# Designing a minibinder for the chloroplast ribosomal protein uL22c

## The two chains

The target is the large ribosomal subunit protein uL22c from the plant Welwitschia mirabilis, a component of the chloroplast ribosome. The sequence used here may be one domain of it.

Target sequence: MKTSTNKPNEEVRAFAKNIRMSAHKVRRVMDQIRGRPYAQAYILLKFLPYKACYPIFQLLNSAAANAKNNMSFKKELFVSRAEVNEATSSKRFHFRAKGRSFCIRKQTCHITIVLKQLPEQ

The binder is a minibinder of 77 residues.

Starting binder: NEEEEFRKYALNSLEVFRLILRKNKFRRHQEKRLKKAIKELKKAKNYSEIRKVMKKAIKLADEFAKEREKDDDDDDQ

Folding the sequences together gives this model.
Amino acid sequence: MKTSTNKPNEEVRAFAKNIRMSAHKVRRVMDQIRGRPYAQAYILLKFLPYKACYPIFQLLNSAAANAKNNMSFKKELFVSRAEVNEATSSKRFHFRAKGRSFCIRKQTCHITIVLKQLPEQ
Amino acid sequence: NEEEEFRKYALNSLEVFRLILRKNKFRRHQEKRLKKAIKELKKAKNYSEIRKVMKKAIKLADEFAKEREKDDDDDDQ
């Protein structure tokens, strides 16, 4: 794992690949947490009624854990970047009782969260 | 100073929490516990106390989310 740092305030990144959701659905949630303090984003992700909240919540917590290891977390962290990129769609095959199979195309995306300490600029 | 900026961000976070609960038909005990946390945050004297209140708020969010999941299951069934 490569630690990406930005002096004097380090930023911490977390990246998750192949989330089994369309980028559009995930982006709706990412847009709501971008620029918000960590605690606020945490609370939003726990209560917003979207399935996309779960993978985003897991990634946010991973980024926060990394920040604890790499820099002081005495100051409030905030979500400086929250990005979603489309990925290759995946196919799933289901057998139906009427003797036909069908293909369900499941869109996937990659998500990135970057945390920084409170702004100094 | 930095403590006041941190308090400002923390208060904003708890206010967003209140708004989310209101939009999601929150229960009276949830609002009361959150109001208590907001009062504790306003009284906090240093960075350590502010952080302690914010950790408590995160635990409240976890508890309230579990309560909401039970309500959703009951309503759907």

Everything below, structures and outcomes alike, comes from a structural model: the effects are plausible predictions that nobody has checked in the lab.

## The site

The target offers a helix with a greasy face, running from A39 through I43 and L44 to F47, with polar Q40 and positively charged K46 among them. Loops flank it, contributing R36 and P37 on one side and L48, P49 and Y50 on the other, with E76 and Q121 nearby.

The starting binder meets this site mainly with two helices. From helix 1, Y9 rests on the target's P37 and L118, S13 on Q40, V16 on Q40 and L44, and F17 and I20 on I43 and F47. From helix 3, I58 touches Y38 and Y42, D62 pairs its negative charge with K46 and hydrogen-bonds to Y42, and A65 sits against K46 and F47.

Each variant is built on the running best, and replaces it only if it is the better predicted binder.

## Helix 1: positions 9, 13 and 17

The first variant is Y9I/F17M, two swaps on helix 1. It is a far poorer predicted binder than the starting design. Y9 had lain against P37 and L118, and F17 against I43 and F47. The model gives no reliable placement for the new side chains, but both swaps remove an aromatic ring from a greasy contact, which may be part of the cost.

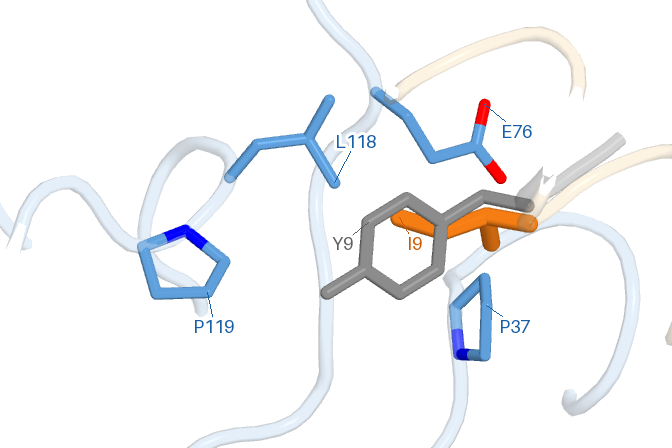
Close-up of Y9I laid onto the earlier design's pose, with the old side chain gray, the new one orange and target residues including P37 and L118 blue. These views use one predicted model apiece and draw its polar contacts as dashes; the description keeps to bonds found in a majority of the models.

Next comes Y9F/S13D, again on the starting design. Predicted affinity falls, though less steeply. Y9F keeps the ring and drops only the hydroxyl, while S13D puts a negative charge where a small serine had touched Q40. That charge is a likely burden beside a neutral partner, but the two swaps are not separated, and the new contacts can't be read with confidence.

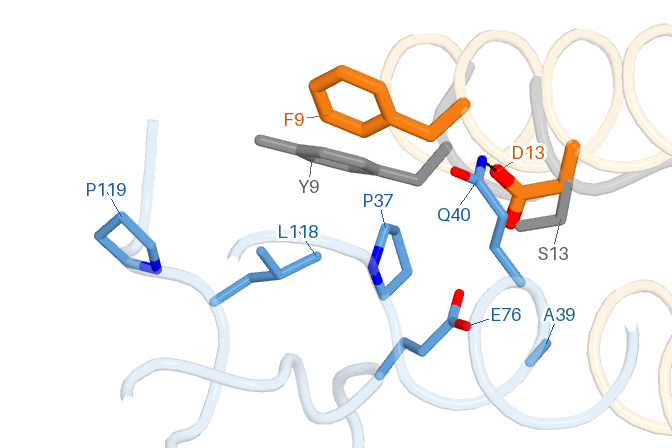
Close-up of S13D and Y9F, with target residues including P37, Q40 and E76.

S13D returns in S13D/R51Q, this time with a helix 3 residue that makes only slight contact with the target's K74. This too is a poorer predicted binder. The result fits the idea that aspartate suits position 13 badly, yet R51Q also removes a positive charge, so the blame stays shared. Again the contacts are not reliably modelled.

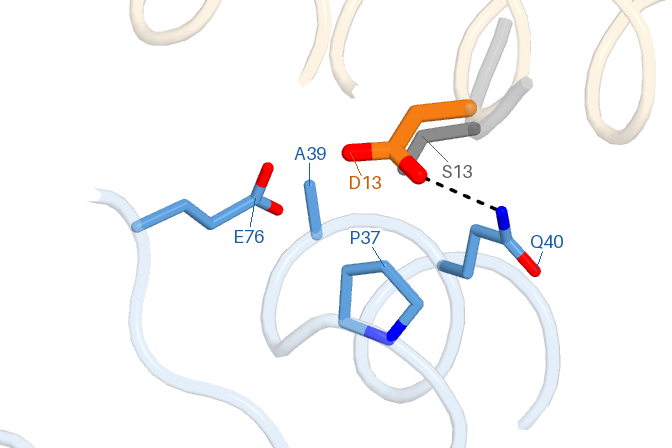
Close-up of S13D, with target residues including P37, A39 and Q40.

## Both helices: positions 12, 13, 19 and 61

N12S/A61L pairs a swap on helix 1 with one on helix 3. Predicted affinity rises by a large margin, and this variant becomes the running best. N12 had only grazed Q40, whereas S12 hydrogen-bonds to it. A61 had made light contact with I43, K46 and F47, and L61 now sits firmly on I43 and F47. The binder also shifts: V16 reaches I43, L19 reaches L48, and N24 hydrogen-bonds to the backbone of F47, while F6 loses L118. A larger greasy side chain at 61 probably helps, but the swaps came together.

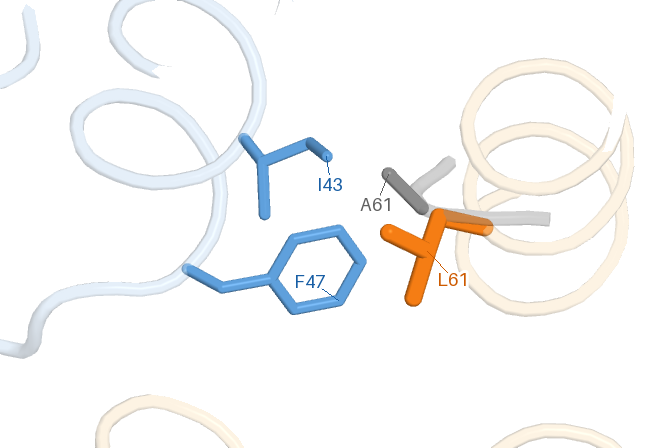
Close-up of A61L, with target residues I43 and F47.

S13T/L19I follows, both on helix 1. It is a better predicted binder and takes over as the running best. T13 keeps the hydrogen bond to Q40 that S13 was making. I19 touches L44, where L19 had touched L48. Elsewhere E15 forms a salt bridge with R36 and M54 settles on I43, though F17 loses its firm hold there. Both swaps preserve the character of the side chain, so the gain may come from a finer fit.

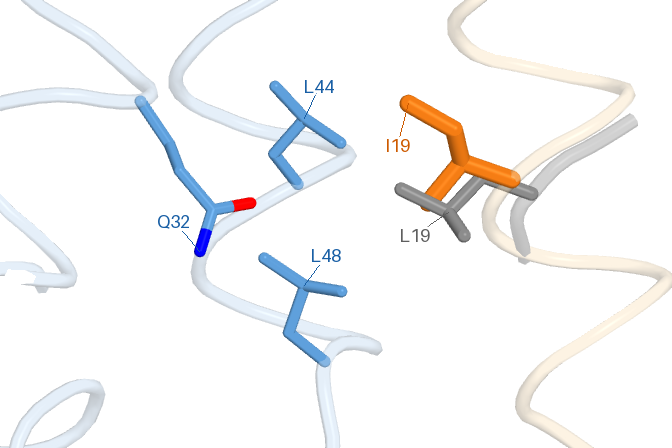
Close-up of L19I, with target residues Q32, L44 and L48.

## The middle of the interface: positions 16, 17, 20, 61 and 62

V16T/D62E changes one residue on each main helix. It is a far poorer predicted binder. V16 had been touching Q40, I43 and L44, and D62 had been pairing with K46 and bonding to Y42. Threonine is close to valine in size but brings a polar hydroxyl to a largely greasy spot, a plausible penalty. Glutamate keeps the charge on a longer chain. Neither new side chain is placed with confidence.

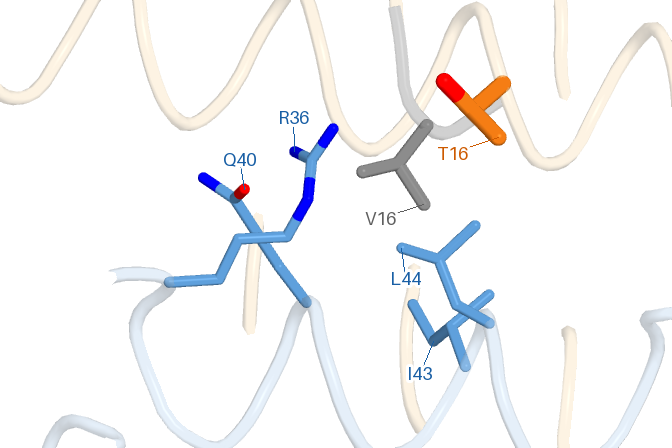
Close-up of V16T laid onto the earlier design's pose, with target residues R36, Q40, I43 and L44.

I20D/L61Q puts a charged and a polar side chain where two greasy ones had been. Predicted affinity drops sharply. I20 and L61 both lean on I43 and F47 in the running best, and neither aspartate nor glutamine is at ease against such partners. That is the likely reason, although the model offers no dependable picture of the new contacts.

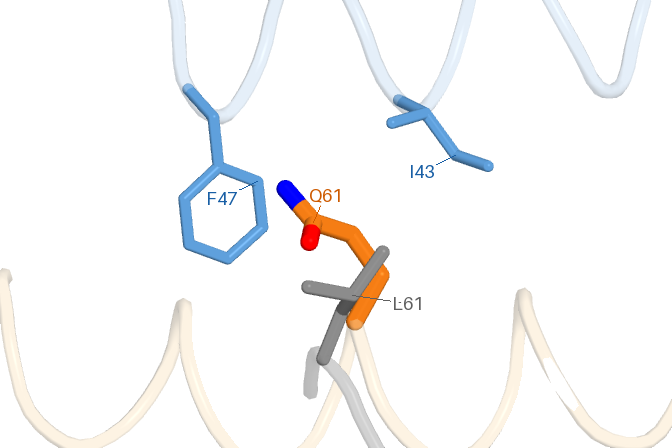
Close-up of L61Q laid onto the earlier design's pose, with target residues I43 and F47.

T13S/F17A/L61A/D62F makes four swaps, two of them returning to residues of the starting design. The result is a far poorer predicted binder in a different pose. S13 now hydrogen-bonds to the backbone of Q40 and touches I43 and L44, A17 meets F47, and A61 meets K46 and F47. F62, however, finds no lasting partner, and a phenylalanine cannot replace the charge that D62 offered K46. Which swap matters most is unclear.

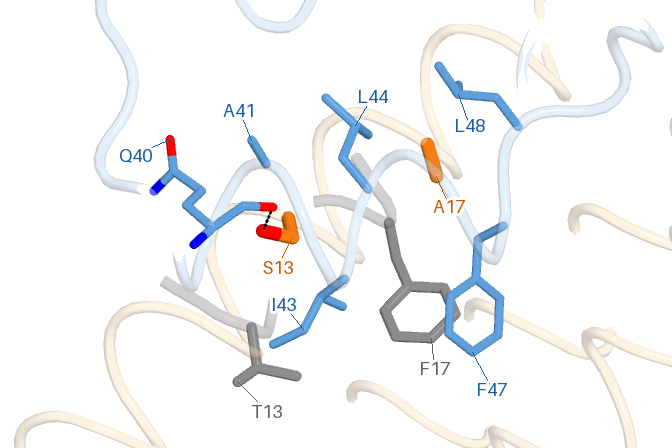
Close-up of T13S and F17A, with the old binder laid onto the new pose and target residues including Q40, I43 and F47.

## Positions 12 and 58

S12Y/I58V enlarges a side chain on helix 1 and trims one on helix 3. It is a much poorer predicted binder than the running best. S12 had hydrogen-bonded to Q40, and Y12 sits against R36 instead. V58 still touches Y42 and I43 but loses A39, and M54 lets go of I43. Tyrosine is probably too bulky for a place that held a small serine.

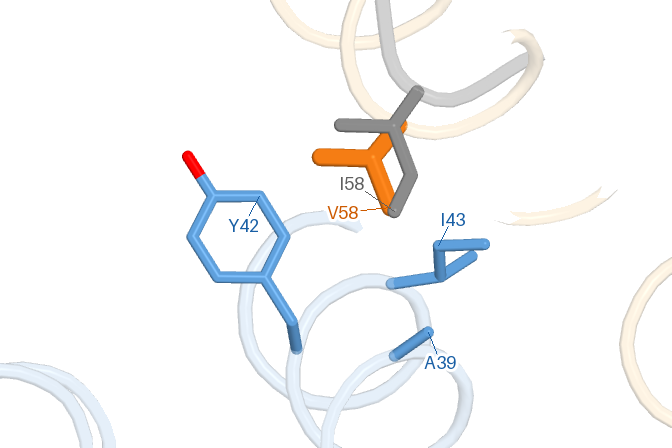
Close-up of I58V, with target residues A39, Y42 and I43.

S12P/I58V keeps the second swap and changes the first. Predicted affinity again falls a long way. Proline has no hydroxyl to offer Q40 and tends to disturb a helix, so it is a likely contributor. Because I58V appears in both variants, its own share remains unknown, and here the contacts are not confidently modelled.

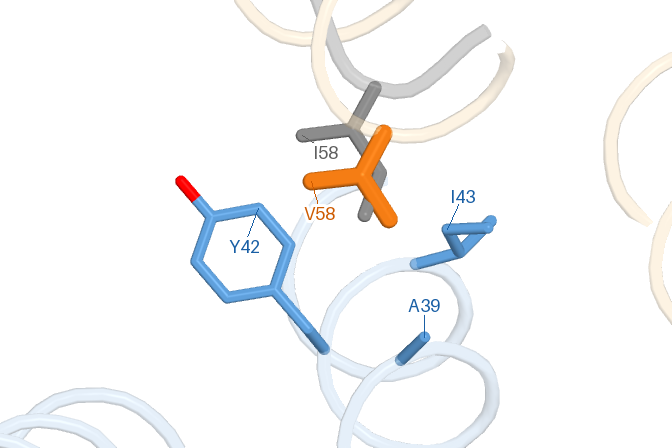
Close-up of I58V, with target residues A39, Y42 and I43.

## From the first residues to helix 3

E2P/V16T/K23G/K70A spreads four swaps along the binder. It is a far poorer predicted binder. E2 had only brushed Q121 and K70 had no lasting contact, but V16 had touched Q40, I43 and L44, and K23 had lain on P49. Glycine leaves no side chain to reach P49, and V16T again puts a hydroxyl on the greasy face. The model doesn't settle the new contacts or separate the swaps.

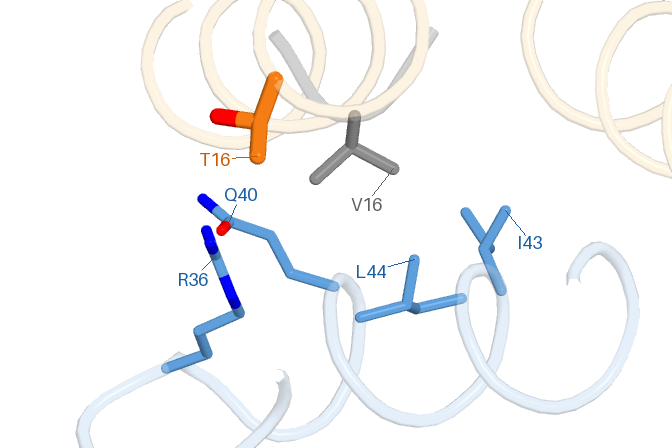
Close-up of V16T, with target residues R36, Q40, I43 and L44.

F17L/L61F/D62E/R68L is another set of four. Predicted affinity falls far below the running best. F17 had only light contact with I43, while L61 had held I43 and F47, D62 had held K46 and Y42, and R68 had rested on F47. L61F stays greasy but adds bulk, which may not fit. The new contacts are uncertain, so this remains a guess.

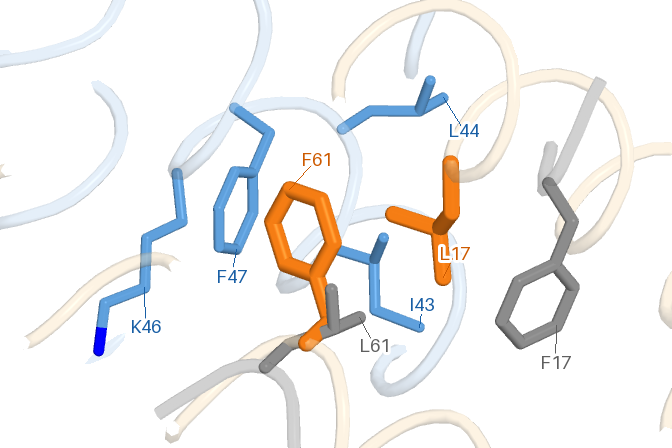
Close-up of L61F and F17L laid onto the earlier design's pose, with target residues I43, L44, K46 and F47.

I20F/L61M alters two neighbors in the greasy core without making either polar. Even so, it is a far poorer predicted binder. Both original side chains meet I43 and F47. Phenylalanine is larger than isoleucine and methionine is more flexible than leucine, so shape may count here as well as greasiness. No trustworthy contacts are modelled for the pair.

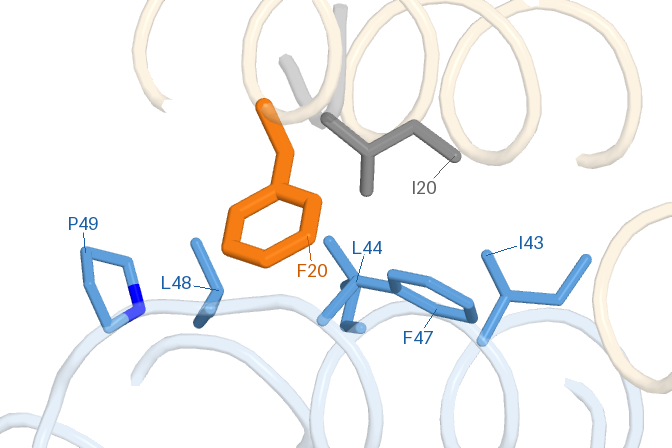
Close-up of I20F laid onto the earlier design's pose, with target residues including I43, F47 and L48.

K23A/M54L/I58K/D62E moves four positions at once. Predicted affinity falls heavily. A23 loses P49 and only grazes Q32. L54 gives up A39, Q40 and I43 for F47, K58 also ends on F47, and E62 has no lasting contact. The binder shifts, with N24 and F26 leaving F47 and L61 leaving I43. A lysine at 58 likely sits poorly where isoleucine had met A39, Y42 and I43.

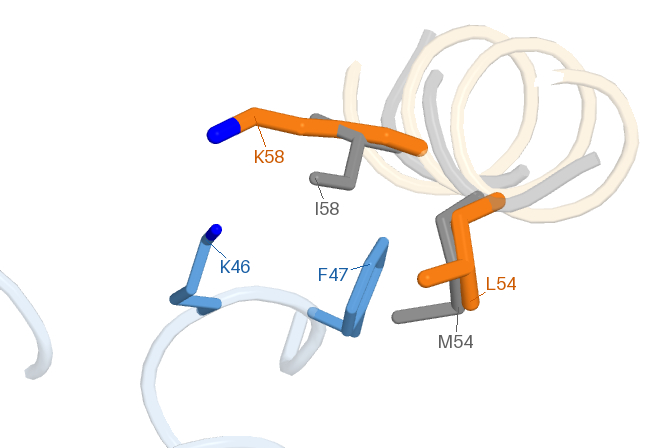
Close-up of I58K and M54L, with the old binder laid onto the new pose and target residues K46 and F47.

Y9F/E15P/M54I/D62E is a far poorer predicted binder too. In the running best, Y9 touches P37 and hydrogen-bonds to E76. F9 stays near P37, A39 and E76 but has no hydroxyl for that bond. P15 cannot form E15's salt bridge with R36, and I54 has no lasting contact. E62 does hold K46, so that pairing alone doesn't rescue the design. The pose shifts, and T13 loses its bond to Q40.

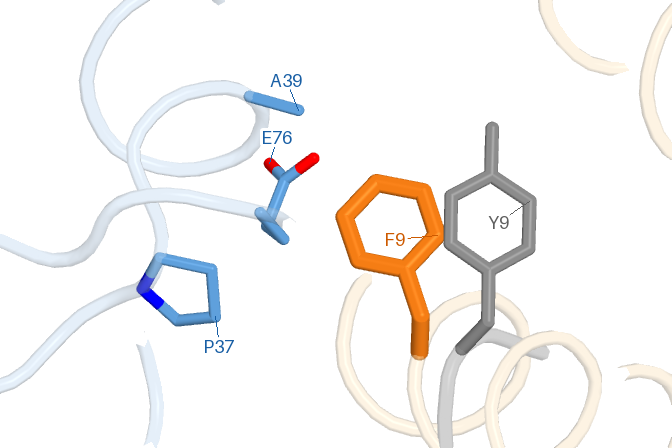
Close-up of Y9F, with the old binder laid onto the new pose and target residues P37, A39 and E76.

E2Y/S12T/V16I/D62Q mixes conservative swaps with a loss of charge. It is a far poorer predicted binder. S12 had bonded to Q40, V16 had touched Q40, I43 and L44, and D62 had paired with K46. Glutamine is neutral and cannot make that salt bridge, which is the plainest candidate for the loss. With no reliable contacts for the new side chains, the others can't be excluded.

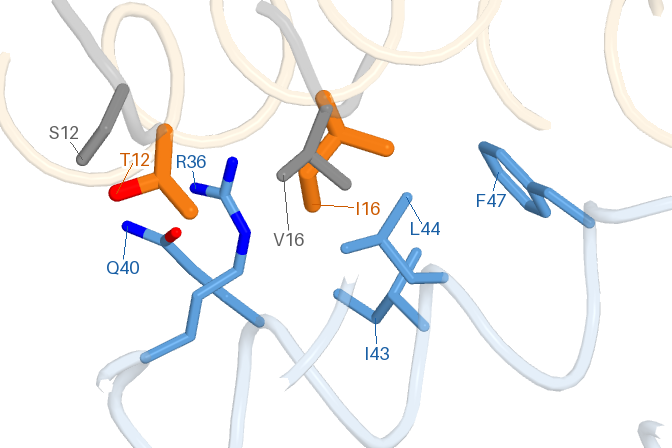
Close-up of V16I and S12T, with target residues including Q40, I43 and L44.

## Positions 2, 20, 28 and 65

E2P/I20V/R28K/A65K touches all three helices. It is a better predicted binder and becomes the running best. P2 and K28 have no lasting contact with the target. V20 keeps F47 but gives up I43, which F17 now meets. K65 lies against F47, where A65 had made only light contact, perhaps because its longer side chain reaches further. K23 also gains L48, and I58 trades A39 for F47. No single swap can claim the gain.

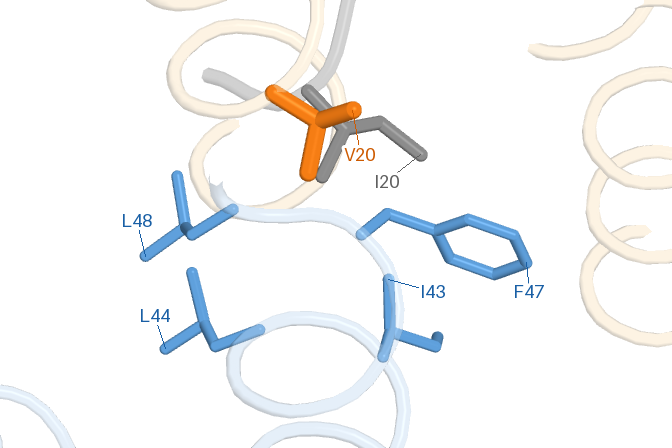
Close-up of I20V, with target residues I43, L44, F47 and L48.

## Positions 9, 19 and 58

Y9N/I19L returns position 19 to its starting residue and replaces the tyrosine at 9. Predicted affinity falls far below the running best, and the pose is different. Y9 had touched P37 and bonded to E76, and I19 had touched L44. Neither N9 nor L19 has a lasting contact. Asparagine lacks tyrosine's ring, a likely loss beside P37.

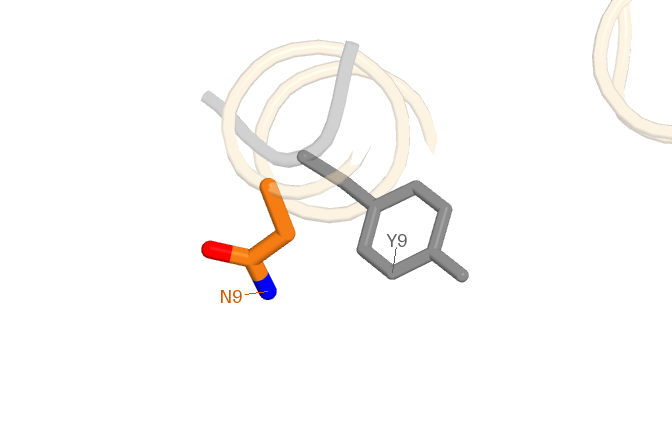
Close-up of Y9N, with the old binder laid onto the new pose and no target residue close enough to be drawn.

I19F/I58D changes one greasy contact on each main helix. It is a far poorer predicted binder. I19 had met L44, and I58 had met I43 and F47. A negative charge at 58 is a likely misfit against those two greasy residues, while I19F adds bulk. The new contacts are not dependably modelled.

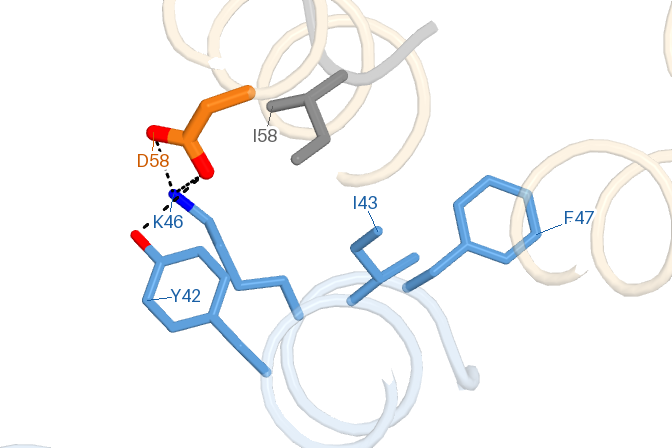
Close-up of I58D, with target residues Y42, I43, K46 and F47.

## The best design

The best design overall is the one that took the lead with E2P/I20V/R28K/A65K. It is a far better predicted binder than the starting design.

Final binder: NPEEEFRKYALSTLEVFRIVLRKNKFRKHQEKRLKKAIKELKKAKNYSEIRKVMKKAIKLLDEFKKEREKDDDDDDQ

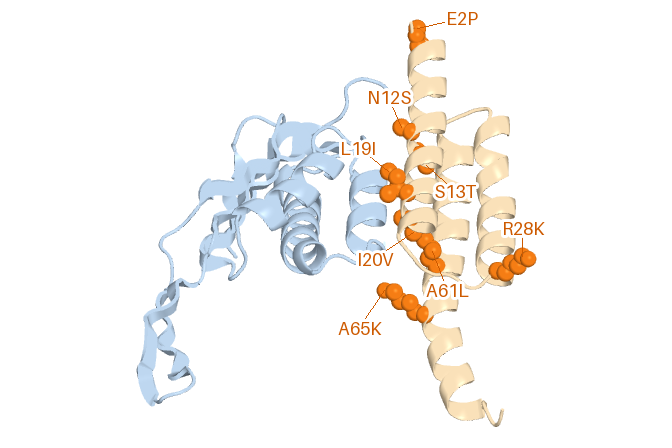
The whole final complex, with the target pale blue, the binder pale orange and the side chains that differ from the start shown as orange spheres.

## What this target wants from a binder

The predictions favor a greasy core with selected polar contacts around it. On helix 1, V16, F17, I19 and V20 cover I43, L44 and F47; on helix 3, M54, I58 and L61 cover A39, I43 and F47. These positions call for nonpolar side chains of the right shape. Variants with charged or polar swaps at 16, 20, 58 or 61 all do worse, but so do those with larger ones such as I20F and L61F.

Around the core, the polar contacts look specific. S12 and T13 both hydrogen-bond to Q40. Tyrosine, proline and even threonine at 12 appear only in poorer variants, as does aspartate at 13. Y9 offers both a ring for P37 and a hydroxyl for E76, and no replacement tried there accompanies a gain. D62 pairs with K46, and glutamate, glutamine and phenylalanine all appear in far poorer variants. At the edge, K65 and K23 show that a long lysine can be accepted beside F47, L48 and P49.

Every variant combined at least two swaps, so these are patterns rather than isolated effects. The predictions favor keeping the core greasy and closely fitted, keeping the negative charge opposite K46, and avoiding charge against I43 and F47.